# Nanobody replacements against a Burkholderiales DUF4019 protein

The target was a DUF4019 domain-containing protein from a Burkholderiales bacterium, possibly one domain of it. Its site combined helices and strands, with hydrophobic side chains among polar and charged ones.

Target sequence: MKLLSTLAISLCLFASPAAQAQDAASEAPAKAAALQWLALSDAGNYAATWEQAAKSLQSQLPKATWLSLMQTHRAPKGALKSRQFSQAMFTKTWQGLPDGEYGVLQFNATFERPPALAETVMLQKDADGVWRVNGYLIKPR

Starting binder, a 114-residue nanobody: QVQLQESGGGLVQAGGSLRLSCAASGSIFLINDMGWYRQAPGKQREFVAISDVLNTNYAGSVKGRFTISRDNAKNTVYLQMNSLEPEDTAVYYCNVRIWEDEYWGQGTQVTVSA

Structure prediction before any mutation:
């Protein structure tokens, strides 16, 4: 009876349960940060999407360059109609960045203009404990 | 701009294996799709495998025999090709997609002899 609760909790199912628990703990705050950032994009406020991004994105891309990318790739899709969270991946390493805490979240989105798209949002957890967006792409599903 | 450098092609007997590599450099965004296509003589270029950050997909003809993988620290994508058949003979091209832009390598020849 009590041994079954120990197996379910303390024995961890023997498939990297610590890594799975850490990913689950990161998903909610990372998703909340991604959705707050995406609301700026949905409103067409691409300047704010750069201003509120992680410094790693800001250092990689000047603001004017980022605005041009969003005007080229995001703006022509039109207004958001629906968005559903699909999946997430968390990792401690990413090429071109120091080791840290990174997340990649994918959403299925429908915009005013077809086709339906996948939105991919990359985030990093900064030293202040806050998840900030450091990458964004849209592509056909 | 993105530059792609493929390696690992060659001649192999049927049933054998090869591992292709493609290193991406230049203006690589943090998020990208990396994949492999191939073109046999007289045929259209066809999809082989793709790895985005979250998912992998394969052409039906290579499922179970080919495995795509990537090393994000090196910005490199690999294609492990096992149980090779003469029909796998083609030029294999590395592909990187960032947004709606596509970048292609020069290709590496894979030849599978009977």
């Amino acid at each position: 009876m009590k041994l079954l609760s120990t197996l379910a909790i303390s024995l961890c199912l023997f498939a990297s349960p610590a890594a799975q628990a850490q990913d689950a703990a990161s998903e909610a705050p990372a998703k909340a940060a991604a959705l707050q950032w995406l609301a700026l994009s949905d409103a067409g406020n691409y300047a704010a999407t750069w201003e509120q991004a992680a410094k790693s994105l800001q250092s990689q891309l000047p603001k004017a360059t980022w605005l041009s990318l969003m005007q080229t790739h995001r703006a022509p899709k039109g207004a958001l109609k629906s968005r559903q969270f699909s999946q997430a991946m968390f990792t401690k390493t990413w090429q071109g960045l120091p080791d840290g805490e990174y997340g990649v979240l994918q959403f299925n989105a429908t915009f005013e203009r077809p086709p339906a798209l996948a939105e991919t949002v990359m985030l990093q957890k900064d030293a202040d404990g806050v998840w900030r967006v450091n990458g964004y792409l849209i592509k056909p599903r | 701009q993105v530059q792609l450098q493929e390696s690992g092609g060659g001649l192999v007997q049927a049933g054998g294996s090869l591992r292709l590599s493609c290193a991406a450099s230049g203006s690589i965004f943090l998020i990208n799709d990396m994949g492999w296509y191939r073109q046999a003589p007289g045929k259209q270029r066809e999809f082989v495998a793709i790895s985005d950050v979250l998912n992998t997909n394969y052409a039906g003809s290579v499922k179970g025999r080919f495995t795509i993988s990537r090393d994000n620290a090196k910005n490199t994508v690999y294609l492990q090709m096992n149980s090779l058949e003469p029909e796998d003979t083609a030029v294999y091209y590395c592909n990187v997609r960032i947004w709606e832009d596509e970048y292609w390598g020069q290709g590496t020849q894979v030849t599978v002899s009977a």

All structures and outcomes here were computed rather than measured, and real binding may differ. Numbering is sequential along each chain and follows no antibody scheme. Each mutant was made from and compared with the running best, initially the starting binder.

## I31L+L54Y

Binder Ile31, in CDR1, rested on target Thr120, Met122, Gly135 and Leu137. Binder Leu54, in CDR2, lay across target Gln87, Met89, Val104 and Gln106. The predicted outcome of I31L+L54Y was a loss of binding strength.

Both new side chains kept those partners, and Leu31 added target Tyr136, but the binder shifted and its Asp52 lost a salt bridge to target Lys139. Altered shapes may have displaced it, though neither replacement could be blamed individually.

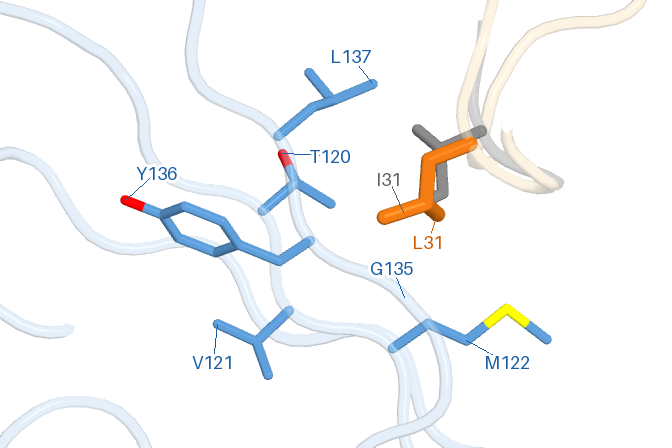
I31L near target Thr120, Met122, Gly135, Tyr136 and Leu137, with the old side chain gray, the new one orange and target residues blue. In every panel, a dashed line is a polar contact in that particular model; the discussion ignores those that don't recur across predictions.

## I98P

Binder Ile98, in CDR3, only grazed target Leu137. Once I98P was introduced, the modelled interaction weakened.

Pro98 made no lasting contact, and the binder moved, taking its Phe29 off target Leu69. Proline restricts the backbone, so it may have disturbed the loop's shape.

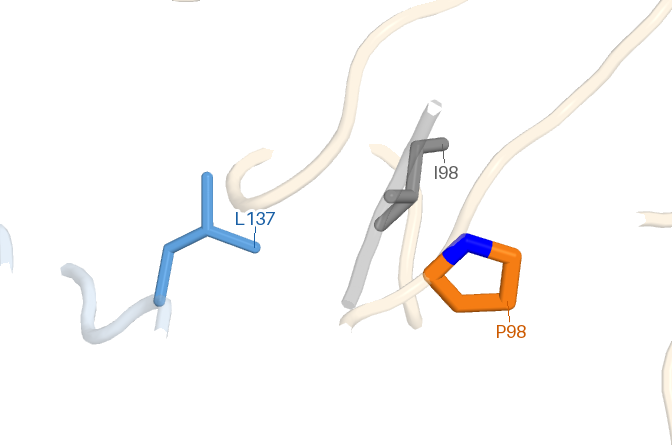
I98P beside target Leu137.

## L54S+W99F

Binder Leu54 covered the strand patch around target Val104, while Trp99, in CDR3, lay against target His73, Tyr136, Leu137 and Ile138. The model said L54S+W99F weakened the interface.

In a shifted pose, Ser54 kept only target Met89 and Val104, and Phe99 traded target Leu137 for Met70. Both smaller side chains probably buried less surface, but their effects were not separated here.

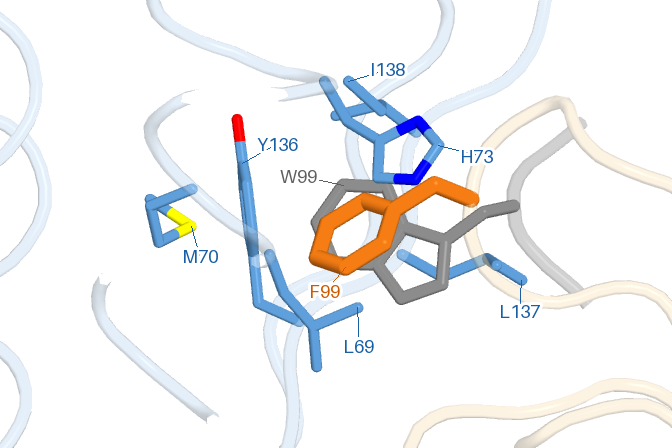
W99F among target Met70, His73, Tyr136, Leu137 and Ile138.

## F29L+N32S

In CDR1, Phe29 leaned on target Leu69 and Asn32 brushed target Leu137. With F29L+N32S, the nanobody was predicted to become neither a tighter nor a weaker binder, and the pair was not kept.

Leu29 had no stable partner, while Ser32 still brushed Leu137. As the binder moved, its Ile31 left target Met122, Gly135 and Leu137 for Leu61, its Val53 reached target Met122, and its Trp99 reached target Leu69. Gains may have offset losses.

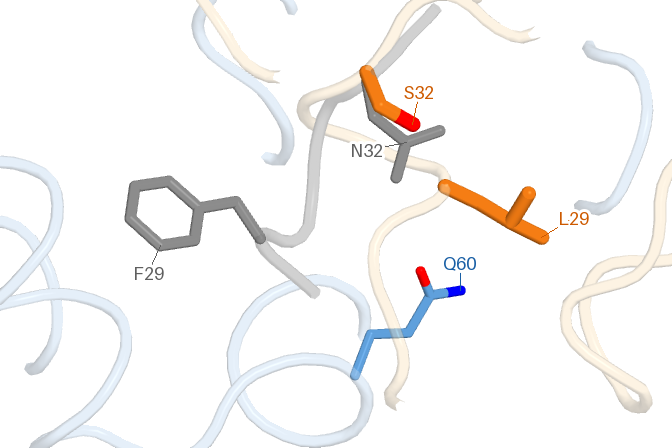
F29L+N32S with target Gln60, the old binder superimposed on the new pose.

## L54T

Binder Leu54 spanned target Gln87, Met89, Val104 and Gln106. The computed outcome of L54T was weaker binding.

The pose changed, and Thr54 merely skimmed Val104. Threonine is shorter and more polar than leucine, and probably could not cover this patch.

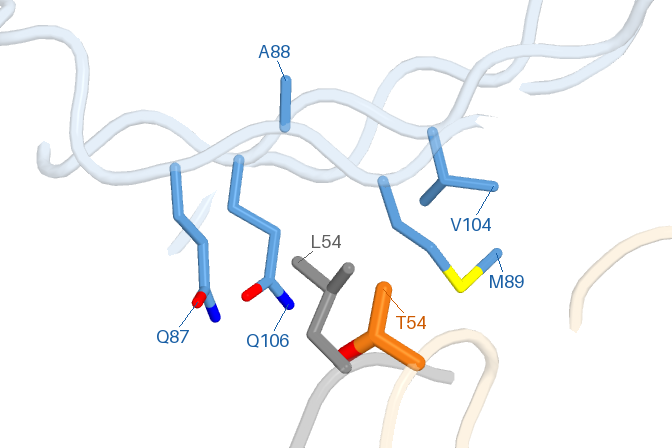
L54T facing target Gln87, Met89, Val104 and Gln106.

## L30V+W99I

Binder Leu30, in CDR1, made a backbone hydrogen bond to target Trp94 and touched target Leu97, Met122 and Asn134. Binder Trp99 met target His73 and Tyr136 through Ile138. Once L30V+W99I was introduced, the predicted interaction weakened.

The binder resettled. Val30 touched target Gln60, Trp94, Leu97 and Met122, with its backbone bond now to Gln60, while Ile99 met target Trp66, Leu69 and Ile138. New contacts elsewhere included a hydrogen bond from binder Asp101 to target His73. Losing the broad tryptophan ring may have outweighed these, though Val30 could also have contributed.

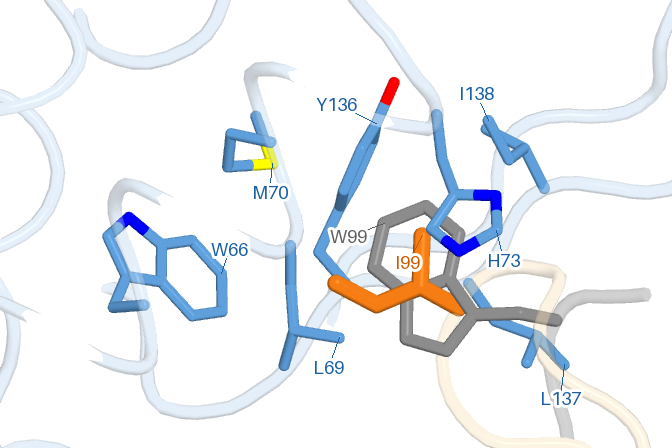
W99I among target Trp66, Leu69, His73, Tyr136 and Ile138.

## I28T+L54R

Binder Ile28, in CDR1, made a backbone hydrogen bond to target Gln60, and binder Leu54 occupied its strand patch. According to the model, I28T+L54R weakened the interface.

Thr28 instead touched target Leu61. Arg54 stayed on the patch and hydrogen-bonded to target Gln106, but the binder shifted, its Phe29 losing target Leu69 and its Ile31 losing target Gly135 and Leu137. The new contacts apparently did not repay the disturbed CDR1 packing.

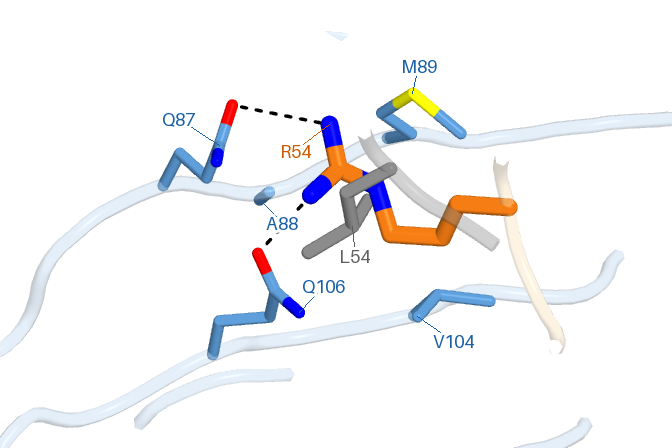
L54R over target Gln87, Met89, Val104 and Gln106.

## I31Q

Binder Ile31 sat on the largely nonpolar surface of target Thr120, Met122, Gly135 and Leu137. Once I31Q was introduced, the nanobody became a weaker binder in the prediction.

Gln31 retained only Met122, which binder Val53 also reached in the altered pose. A flexible, polar amide probably fitted this surface less well than isoleucine.

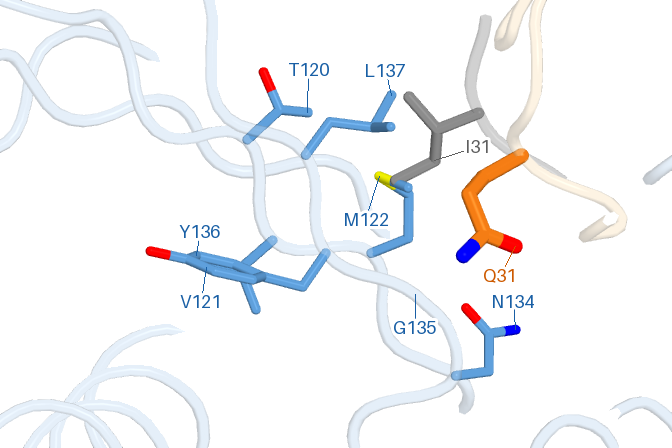
I31Q against target Thr120, Met122, Gly135 and Leu137.

## N57D

Binder Asn57, in CDR2, had no persistent contact with the target. The predicted outcome of N57D was no real change in binding, and it was not carried forward.

Although the pose moved, Asp57 also found no partner, suggesting that the added charge lay too far away to matter.

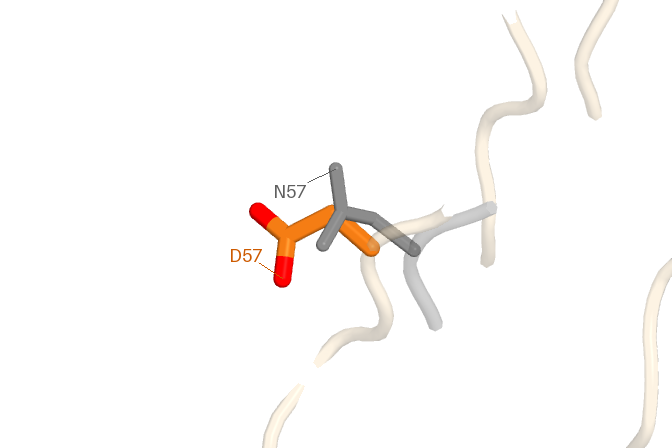
N57D, with no target residue near enough to draw.

## L54S

Binder Leu54, which touched target Gln87, Met89, Val104 and Gln106, was now changed to serine alone. The model said L54S weakened the interface.

Ser54 only grazed Met89 and Val104, and the binder's shift cost its Phe29 and Ile31 some packing. As with threonine, a small polar residue seemed unable to supply leucine's nonpolar coverage.

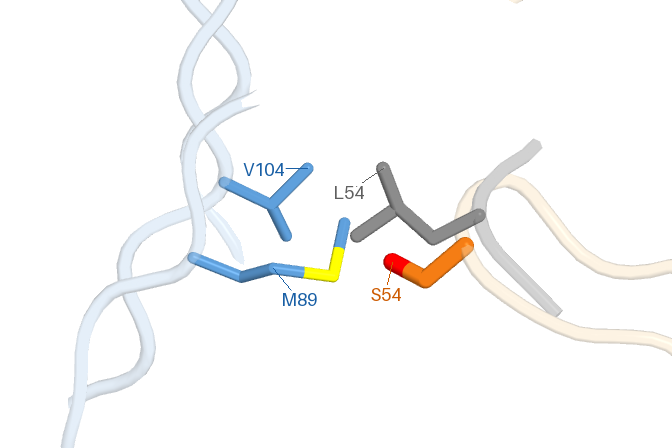
L54S near target Met89 and Val104, the old binder superimposed on the new pose.

## F29Y+L30N

Binder Phe29 touched only target Leu69, while binder Leu30 engaged target Trp94, Leu97, Met122 and Asn134. Once F29Y+L30N was introduced, the nanobody became a tighter binder in the model, and this mutant became the running best.

In a new pose, Tyr29 nestled among target helix residues Leu57, Gln60, Trp66 and Leu69 and loop residue Leu61. It made a backbone hydrogen bond to Gln60 and also bonded to the backbone of target Tyr136. Asn30 rested on target Leu137. Binder Asn32 gained target Ile138 and Lys139, while binder Ile31 left target Met122, Gly135 and Leu137.

Tyrosine plausibly suited this pocket by combining a ring for packing with a hydroxyl for hydrogen bonding, but neither replacement was tested alone.

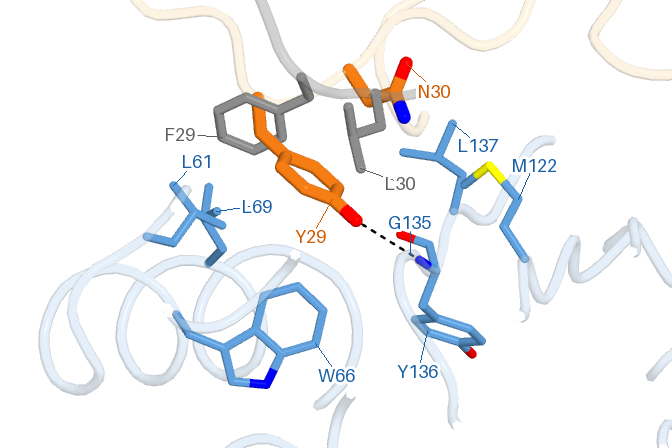
F29Y+L30N among target Leu61, Trp66, Leu69, Met122, Tyr136 and Leu137.

## N32D

In the running best, binder Asn32 lay against target Leu137 and Lys139 and hydrogen-bonded to the backbone of target Ile138. The predicted outcome of N32D was a gain in binding, and it was carried forward with F29Y+L30N.

Asp32 kept the packing and exchanged the hydrogen bond for a salt bridge to Lys139. Binder Val53 also gained target Thr120, and framework Asn72 made a backbone hydrogen bond to target Gln95. Aspartate likely helped by placing a negative charge beside the lysine with little change in size.

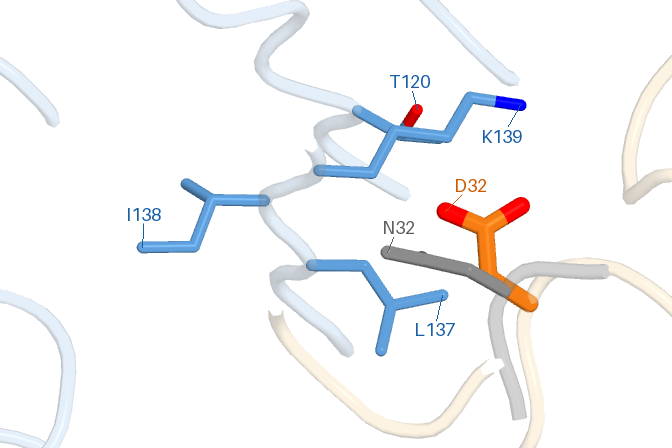
N32D near target Thr120, Leu137, Ile138 and Lys139.

## W99Y

Binder Trp99 now contacted target His73, Tyr136 and Ile138. Once W99Y was introduced, the computed interaction weakened.

Tyr99 swapped Tyr136 for target Leu69. Binder Asn30 gained a hydrogen bond to the target Ile138 backbone, while binder Val53 lost target Thr120. Tryptophan's larger ring system probably spanned helix and strand better, consistent with the earlier mutants containing Phe99 or Ile99.

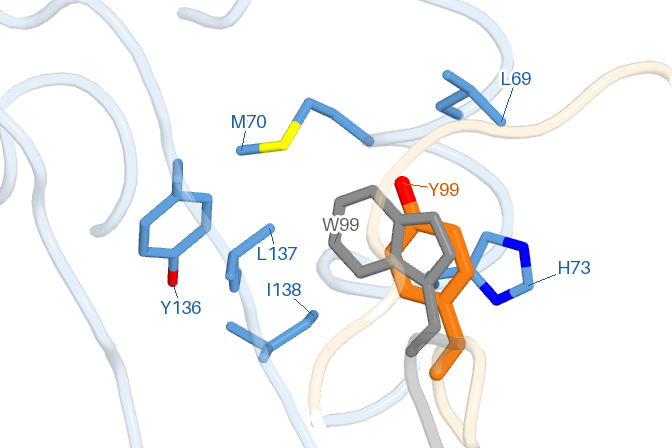
W99Y among target Leu69, His73, Tyr136 and Ile138.

## E100D

Binder Glu100, in CDR3, hydrogen-bonded to target His73 and formed a salt bridge with target Lys77. The model said E100D greatly weakened the interface.

Asp100 kept both interactions. The binder shifted, its Val53 losing target Thr120 while its Asn30 and Trp99 gained contacts. The shorter side chain may have pulled it into a poorer position, but the contacts did not explain so large a loss.

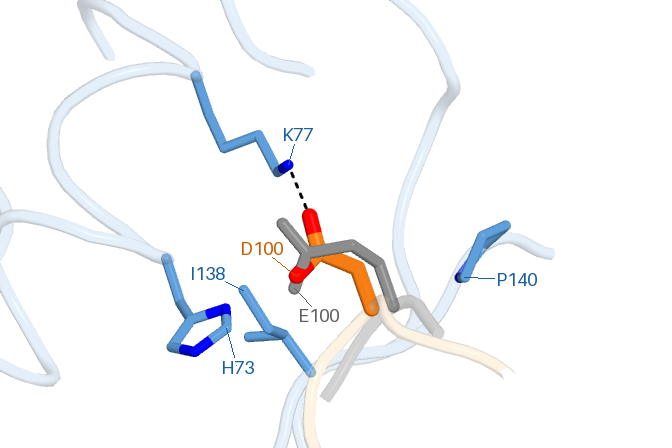
E100D near target His73, Lys77, Ile138 and Pro140.

## N30L+W99Y

Binder Asn30 touched target Leu137, and binder Trp99 touched target His73, Tyr136 and Ile138. With N30L+W99Y, the nanobody was predicted to become a weaker binder.

Leu30 added target Met122 and Gly135. Tyr99 met target His73, Leu137 and Ile138 and bonded to the Tyr136 backbone, while binder Val53 again lost target Thr120. Because W99Y was unfavorable alone, this mutant did not establish that leucine at position 30 was harmful.

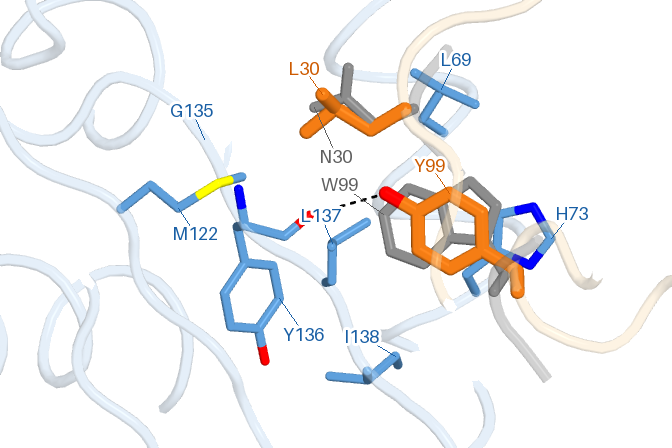
N30L+W99Y among target His73, Met122, Gly135, Tyr136, Leu137 and Ile138.

## D52A+R97S

Binder Asp52, in CDR2, formed a salt bridge with target Lys139, and binder Arg97, in CDR3, lay against the same lysine. The predicted outcome of D52A+R97S was a loss of binding strength.

Neither Ala52 nor Ser97 held a contact, and binder Asn30, Val53 and Trp99 each lost a partner. Removing charge pairing and packing around the lysine probably loosened the wider interface, though each replacement's share was unknown.

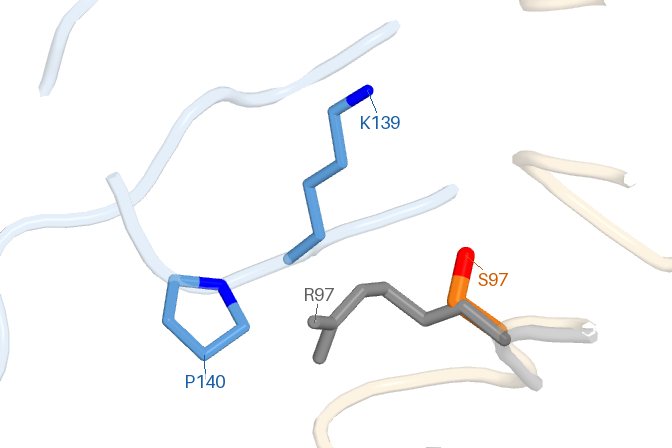
R97S beside target Lys139 and Pro140.

## The overall best: F29Y+L30N+N32D

Final sequence: QVQLQESGGGLVQAGGSLRLSCAASGSIYNIDDMGWYRQAPGKQREFVAISDVLNTNYAGSVKGRFTISRDNAKNTVYLQMNSLEPEDTAVYYCNVRIWEDEYWGQGTQVTVSA

This design was predicted to bind far better than the starting binder, with moderate confidence in its modelled interface.

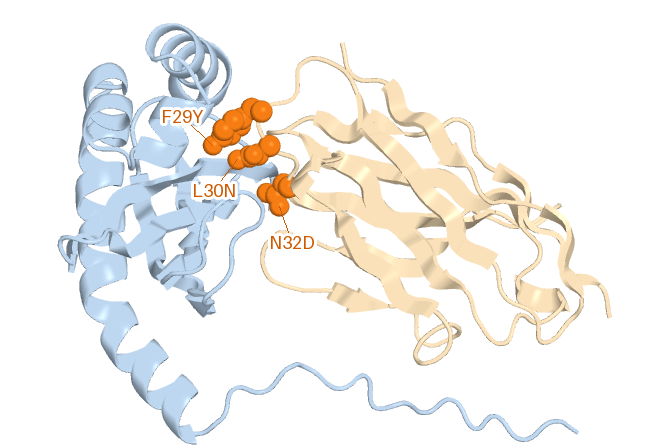
The whole final complex, with the target pale blue, the binder pale orange and the F29Y+L30N+N32D side chains as orange spheres.

## What this target wants from a binder

The predictions favored two aromatic anchors on the binder: Tyr29, introduced together with Asn30, in the pocket by target Trp66 and Leu69, and Trp99 against target His73, Tyr136 and Ile138. On the strands around target Val104, they favored a medium-sized hydrophobic residue, binder Leu54, next to binder Val53.

They also favored acidic side chains facing the target's lysines. Binder Asp32, Asp33 and Asp52 surrounded target Lys139, with binder Arg97 alongside. At binder position 100, facing target His73 and Lys77, glutamate was strongly preferred to aspartate, so charge alone was not enough.

The model argued against shortening binder Glu100, shrinking binder Trp99, and placing small polar residues at binder position 54 or proline at 98. Glutamine at 31 was unfavorable in the starting binder, although Ile31 no longer carried the final interface. Tyrosine and arginine at 54, and the loss of Asp52 and Arg97, fared poorly too, but were tested only in paired replacements.